# Side-chain preferences of a nanobody designed against ribonuclease VapC

The starting design is a 124-residue nanobody that rests all three of its binding loops on a largely helical face of the bacterial ribonuclease VapC. All structures and changes in binding described here are predictions rather than measurements.

Target sequence: MLVLADTTVLIDYLRNAPSAERLERLLVRGDVVCTTAINIEEIVRGLRSAERGVATRLVAGLVIVPLGAREGWQAGAWRSHFGARGTTLSQAHCLIAAAALSADALLATGNPKDFPMTEIVVEHWPVGR

Starting nanobody: DVQLVESGGGLVHPGGSLRLSCAASGRTSDLFVMGWFRQAPGKDREFVAAILLLSGSTYYADSVQGRFTISRDNDKNSVYLQMNSLKPEDTAVYYCAASETLRNIYLAENYDYWGRGTQVTVSS

Predicted complex (target, then binder):
Amino acid sequence: MLVLADTTVLIDYLRNAPSAERLERLLVRGDVVCTTAINIEEIVRGLRSAERGVATRLVAGLVIVPLGAREGWQAGAWRSHFGARGTTLSQAHCLIAAAALSADALLATGNPKDFPMTEIVVEHWPVGR
Amino acid sequence: DVQLVESGGGLVHPGGSLRLSCAASGRTSDLFVMGWFRQAPGKDREFVAAILLLSGSTYYADSVQGRFTISRDNDKNSVYLQMNSLKPEDTAVYYCAASETLRNIYLAENYDYWGRGTQVTVSS
């Protein structure tokens, strides 16, 4: 099973690594963990200067799921569907979810409420400790 | 570039102890994992222990669990392997290794930098 690590999970490891055991265990035993360019942008946007080196090294060990036309169509469909029903989802979350769907990956996130679509498996990884 | 220099090897009787040191120099801020592998004559290089530099977590081969302890000195870019209750089958050249990325830490091919090795001999 592939795991797609959301921004919240990756930042939690960078900042709370002794407590963020779940991600570490996957990586050290050779399980494939993936993320997207959107997650990288979100990390870089919020990095402290001291974190740039370690963040680069963490990302280098991840597989990047590409975002193409298929992911764009799927993300747009979800934003429209949920928006019509009163739930505003962000572009970023819908594209991340579309990448998880395309990769047949479990989406690991600290904020499962941001990913209400049922076509993907979302697993809550508590963060912020 | 990173250079790794091992020290502390030697000859010891069964049941004895040795402490290996690995000093890292150069662009050591690029490192994520440091660890130890060993190679006995006629055998493949095998994983012994690793420490992750961000978290401080430690990992061991089953054959050494409980007898060996890996640790580090954050200020000196040094990693240590305390080897207790040594057995003849621990006889090998011990190599310090380091990686810039966190991948399967048990596989030698995932390590970017290697020391030249230090001999450990456990014999009566």
């Amino acid at each position: 099973m592939l795991v797609l690590a959301d921004t919240t999970v990756l930042i939690d490891y960078l900042r709370n690594a002794p407590s963020a055991e779940r991600l570490e265990r996957l990586l050290v035993r050779g399980d494939v963990v993936c993320t997207t360019a959107i997650n990288i942008e979100e990390i870089v946007r919020g990095l402290r200067s001291a974190e740039r080196g370690v963040a680069t090294r963490l990302v280098a060990g991840l597989v990047i799921v590409p975002l193409g036309a298929r992911e764009g169509w799927q993300a747009g469909a979800w934003r429209s569907h949920f928006g019509a029903r009163g739930t505003t989802l962000s572009q970023a979350h819908c594209l991340i979810a579309a990448a998880a769907l395309s990769a047949d990956a479990l989406l690991a996130t600290g904020n499962p409420k941001d990913f209400p679509m049922t076509e993907i498996v979302v697993e809550h990884w508590p963060v912020g400790r | 570039d990173v250079q790794l220099v091992e020290s502390g090897g030697g000859l010891v009787h069964p049941g004895g102890s040795l402490r290996l040191s690995c000093a890292a120099s150069g662009r050591t801020s690029d490192l994520f994992v440091m660890g130890w592998f060993r190679q006995a004559p006629g055998k493949d290089r095998e994983f012994v222990a690793a420490i992750l530099l961000l978290s401080g977590s430690t990992y061991y081969a089953d054959s050494v669990q409980g007898r060996f302890t890996i640790s580090r000195d954050n200020d000196k870019n040094s990693v240590y392997l305390q080897m207790n209750s040594l057995k003849p089958e621990d006889t090998a050249v011990y190599y310090c290794a380091a990686s810039e990325t966190l991948r399967n830490i048990y596989l030698a091919e995932n390590y970017d930098y290697w020391g030249r090795g230090t001999q450990v001999t456990v014999s009566s």

Residues are numbered sequentially along each chain, not by an antibody scheme. In the nanobody's CDR1, F32 lies against target Y13, V54, R57 and L58. In CDR2, L52 and L54 make nonpolar contacts, while S55, S57 and Y59 hydrogen-bond to target E24. CDR3 reaches target A60 and runs along target residues 27 to 30, where binder N104 and I105 form backbone hydrogen bonds with L27 and V28.

Each mutant carries substitutions in the nanobody and is compared with the parent sequence, the best design up to that point.

## 1. D30E

D30E is predicted to weaken binding. In the parent, the backbone of this CDR1 residue hydrogen-bonds to target R57, whereas the glutamate only rests against the arginine. The charge is unchanged, so the longer side chain may disturb how the loop sits. The parent is retained.

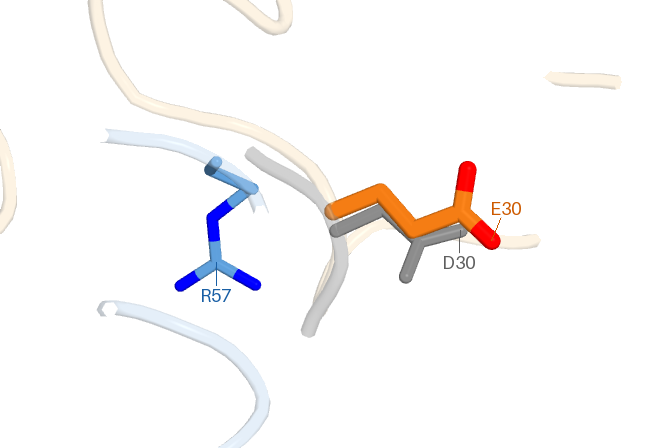
D30E beside target R57, with the old side chain in gray, the new one in orange and the target in blue. The close-ups each come from a single predicted structure, whose polar contacts are dashed; the text goes by what most predictions agree on, which may be fewer bonds.

## 2. S29I + I105F

With S29I + I105F, predicted binding is much weaker. Binder S29 has no stable contact in the parent, while I105 lies against target V28 and bonds to its backbone. The mutant yields no reliable binding arrangement, so its contacts cannot explain the loss or divide it between the substitutions. Neither is kept.

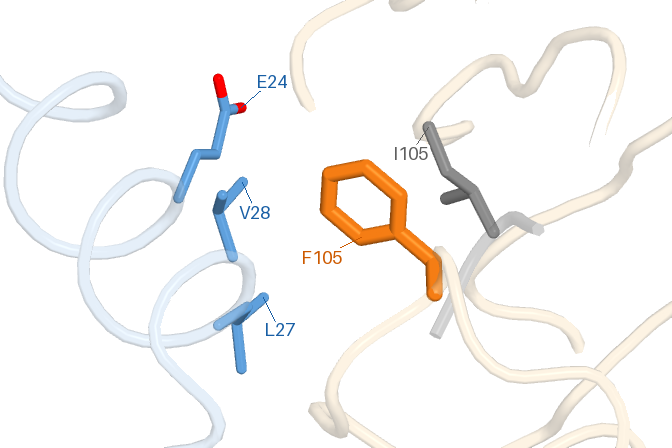
I105F with target E24, L27 and V28.

## 3. F32H + Y59P

The predicted effect of F32H + Y59P is strongly negative. Histidine is more polar than the phenylalanine that covers target Y13, V54, R57 and L58. Proline lacks the tyrosine's hydroxyl for target E24 and its ring for V28, and also constrains the backbone. Either could be responsible, but the mutant cannot be placed on the target with confidence. The parent stands.

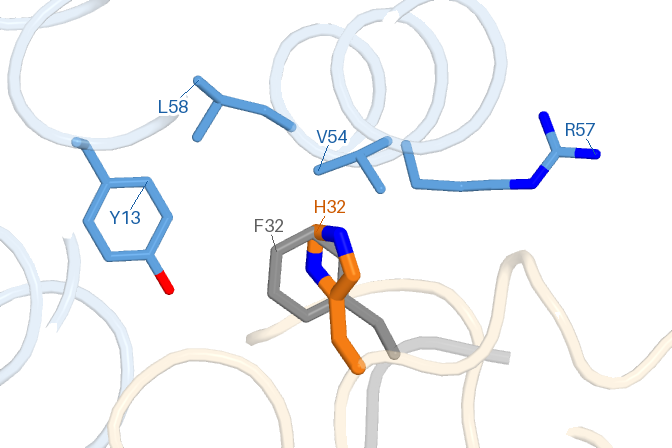
F32H with target Y13, V54, R57 and L58.

## 4. L54F + T101L

L54F + T101L is predicted to strengthen binding. In CDR2, binder F54 keeps the leucine's contacts with target Y13, A17 and V54 and also reaches L14. In CDR3, L101 sits against target A60, as the threonine did. Binder F32 loses touch with target Y13.

Both substitutions bring more hydrophobic surface to nonpolar partners, a plausible source of the gain, although neither can be credited individually. This mutant becomes the parent sequence.

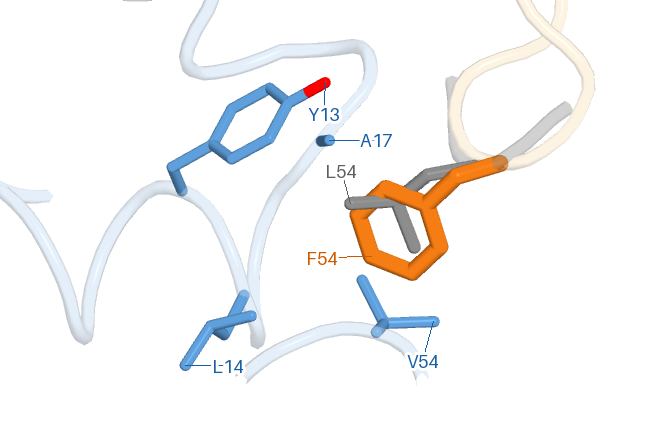
L54F with target Y13, L14, A17 and V54.

## 5. F54Y + S55Y

The modelled interaction gets much weaker with F54Y + S55Y. Binder Y54 hydrogen-bonds to the backbone of target L14, but of the phenylalanine's four packing partners only V54 remains. Binder Y55 gives up the serine's bond to target E24 and contact with P18, instead lying against Y13 and N16 and bonding to their backbones.

The new hydrogen bonds apparently do not compensate for the lost packing and the lost bond to E24. Both substitutions are dropped.

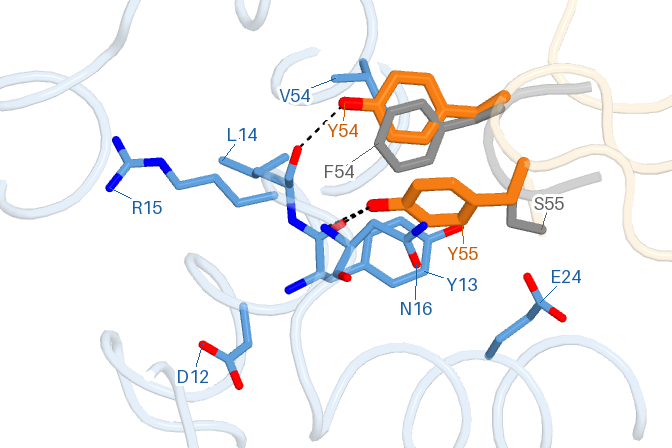
F54Y + S55Y with target D12, Y13, L14, R15, N16, E24 and V54.

## 6. L102F

L102F is predicted to weaken binding greatly. The parent's leucine in CDR3 touches target L27, and the phenylalanine extends to Y13, E24 and V28 as well. However, binder L101 leaves target A60, and binder N104 loses its backbone bond to L27. The ring probably displaces the surrounding loop, so that touching more of the target gives a poorer overall fit. L102 stays.

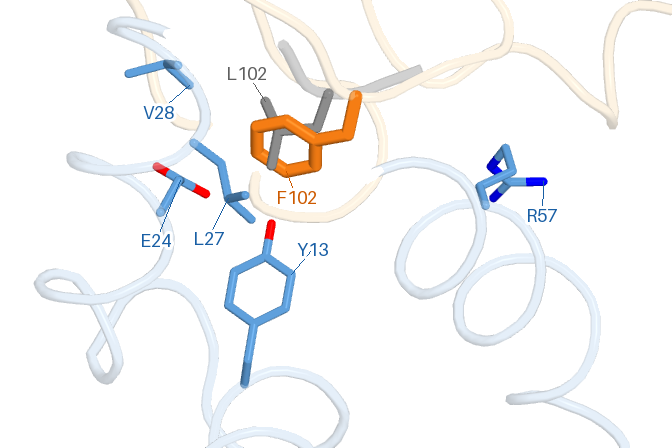
L102F with target Y13, E24, L27, V28 and R57.

## 7. I105F

For I105F alone, the predicted effect is strongly negative. The ring still touches target V28, but the backbone bonds from binder 105 to V28 and from N104 to L27 both disappear. Binder L52 also leaves V28 and F54 leaves target A17, while new contacts form with target Y13 and E24.

The bulky ring seems to prevent the close approach that backbone pairing requires. This substitution could by itself account for the large loss in mutant 2, and it is again discarded.

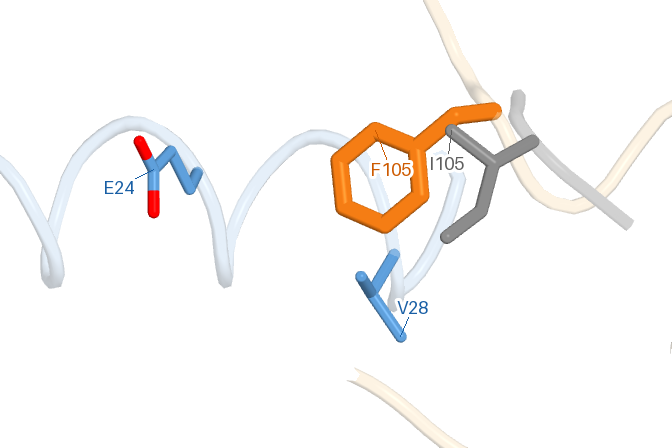
I105F with target E24 and V28.

## 8. D30S + I105T

Predicted binding is weaker with D30S + I105T. Binder S30 only grazes target R57, without the aspartate's backbone bond. T105 preserves both the packing and the backbone bond with target V28, which binder Y106 now also touches. Threonine is branched like isoleucine but smaller and more polar, so it may cover the valine less well. This pair alone cannot show which substitution matters, and the parent is unchanged.

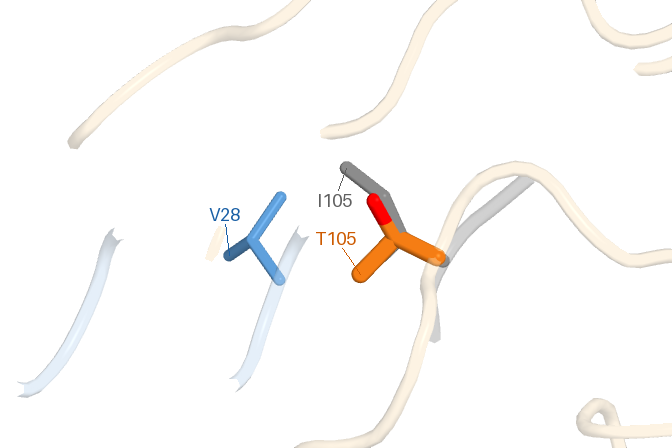
I105T with target V28.

## 9. L52I

The modelled interaction gets stronger with L52I. The parent's leucine in CDR2 contacts target E24 and V28, whereas the isoleucine contacts only E24, and binder L102 gains a contact with target Y13. The two side chains are isomers, so moving the branch toward the backbone may let CDR2 and CDR3 settle better together, though the contacts do not establish this. L52I joins L54F + T101L in the new parent sequence.

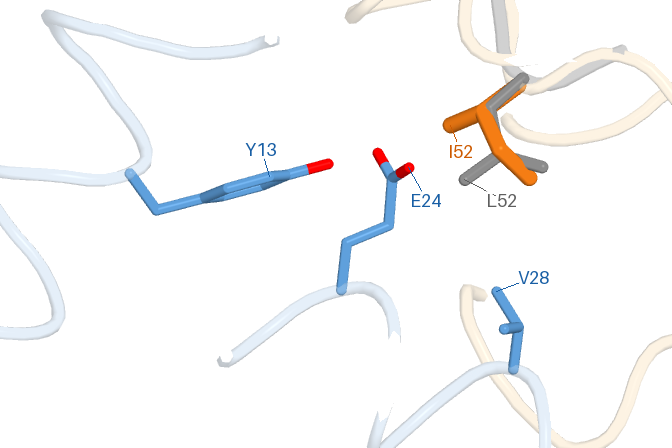
L52I with target Y13, E24 and V28.

## 10. Y106W

Y106W leaves predicted binding essentially unchanged. The CDR3 tyrosine lies against target R29, while the tryptophan instead hydrogen-bonds to the backbone of target V28. The two interactions may be of similar value, or both may contribute little. The parent keeps Y106.

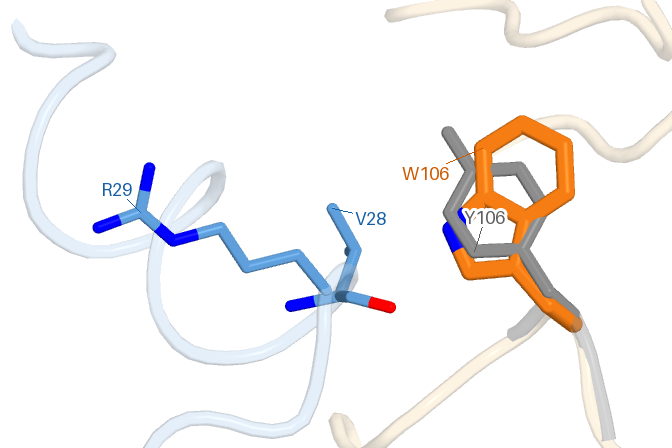
Y106W with target V28 and R29.

## 11. D30S + Y106F

The predicted effect of D30S + Y106F is neutral. In this parent, binder D30 makes only marginal contact with target R57, as does the serine that replaces it. F106 merely brushes target V28 and R29. Unless the effects cancel, neither the carboxylate nor the tyrosine hydroxyl matters much here. That points to I105T as the likelier cause of the loss in mutant 8, although the parent differed. Neither substitution is adopted.

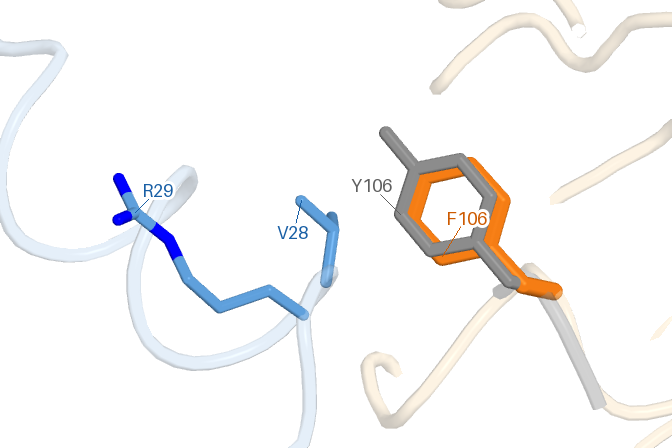
Y106F with target V28 and R29.

## 12. S57D + L102I

S57D + L102I makes the modelled interaction far weaker. Binder S57 hydrogen-bonds to target E24, and aspartate replaces that bond with a negative charge beside the glutamate's own. Binder I102 keeps target L27 and gains V28, but loses Y13 and E24. The backbone bond from N104 to L27 also goes, as do CDR2 contacts with target A17 and P18.

Charge repulsion and a distorted CDR3 are both plausible causes, and this mutant cannot separate them. The parent remains in place.

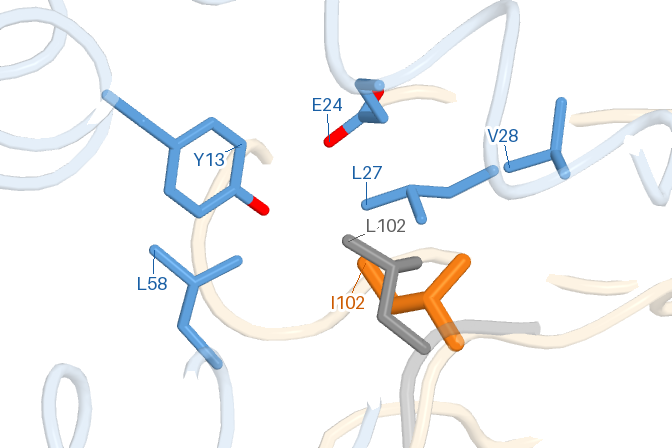
L102I with target Y13, E24, L27, V28 and L58.

## 13. S55V

With S55V, the predicted effect is negative. The serine bonds to target E24 and touches P18, while the valine does neither and contacts Y13 instead. Binder F32 regains Y13, but F54 loses target A17 and L102 loses Y13 and E24. Together with mutant 5, this suggests that position 55 needs a small hydrogen-bond donor for E24. S55 is retained.

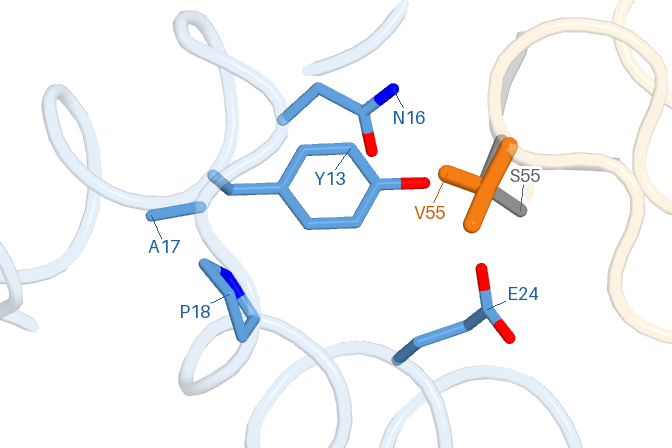
S55V with target Y13, N16, A17, P18 and E24.

## 14. Y106K

Predicted binding stays about the same with Y106K. The tyrosine's contact with target R29 is lost, and the lysine finds no lasting partner. Since tryptophan and phenylalanine are also tolerated, position 106 appears peripheral to the interface. The substitution is not carried forward.

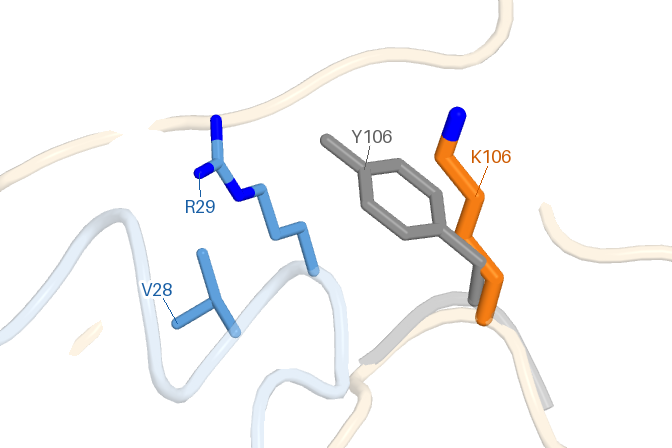
Y106K with target V28 and R29.

## 15. I105T + Y106R

I105T + Y106R is predicted to weaken binding. Binder T105 again keeps its packing and backbone bond with target V28, while R106 leaves R29 and scarcely reaches V28. At target R57, binder E100 gains a salt bridge and binder S29 loses a backbone bond. Binder S55 also loses target P18.

Both mutants containing I105T fare worse and position 106 is otherwise tolerant, so the threonine is the likelier cause, although it is never tested alone. The parent is kept.

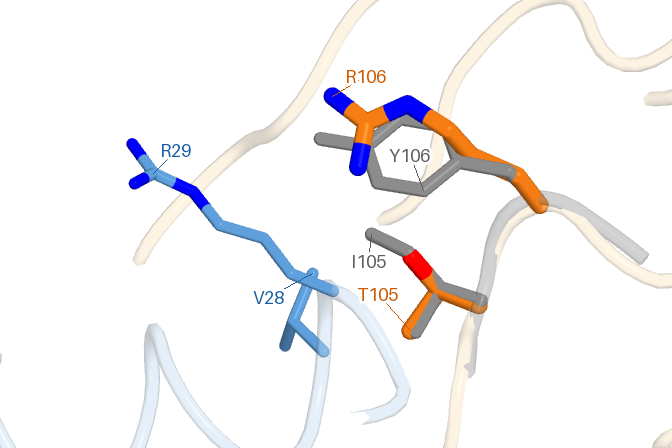
I105T + Y106R with target V28 and R29.

## The resulting design

The best design is mutant 9, which carries L52I + L54F + T101L. Its predicted binding is much stronger than that of the starting nanobody, and its interface is modelled with confidence.

Final nanobody: DVQLVESGGGLVHPGGSLRLSCAASGRTSDLFVMGWFRQAPGKDREFVAAIILFSGSTYYADSVQGRFTISRDNDKNSVYLQMNSLKPEDTAVYYCAASELLRNIYLAENYDYWGRGTQVTVSS

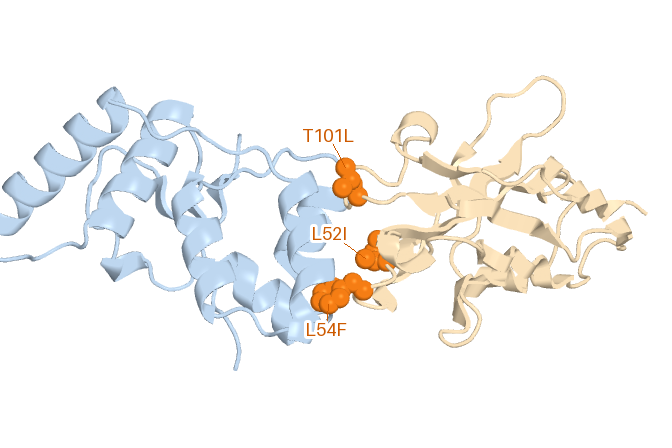
The whole final complex, with the target in pale blue, the nanobody in pale orange and the side chains that differ from the start as orange spheres.

## What VapC asks of a binder

The predictions favor hydrophobic side chains that fit closely while preserving the hydrogen bonds around them. Binder F54 covers target Y13, L14, A17 and V54, and L101 meets A60, a benefit shown only for the pair. Isoleucine is preferred to leucine at binder position 52. Binder F32 covers target V54, R57 and L58, though its contribution is not isolated.

Target E24 is best served by uncharged hydrogen-bond donors, here binder S55, S57 and Y59. Valine at 55 is disfavored, and an acidic residue at 57 probably is too.

In CDR3, the predictions favor L102 and I105, aliphatic side chains that leave binder N104 and I105 paired with the backbone of target L27 and V28. Phenylalanine at either 102 or 105 disrupts that pairing and should be avoided, and threonine at 105 appears to be a poorer fit. Binder position 106 accepts varied side chains, and position 30 seems to tolerate serine, although glutamate there is disfavored.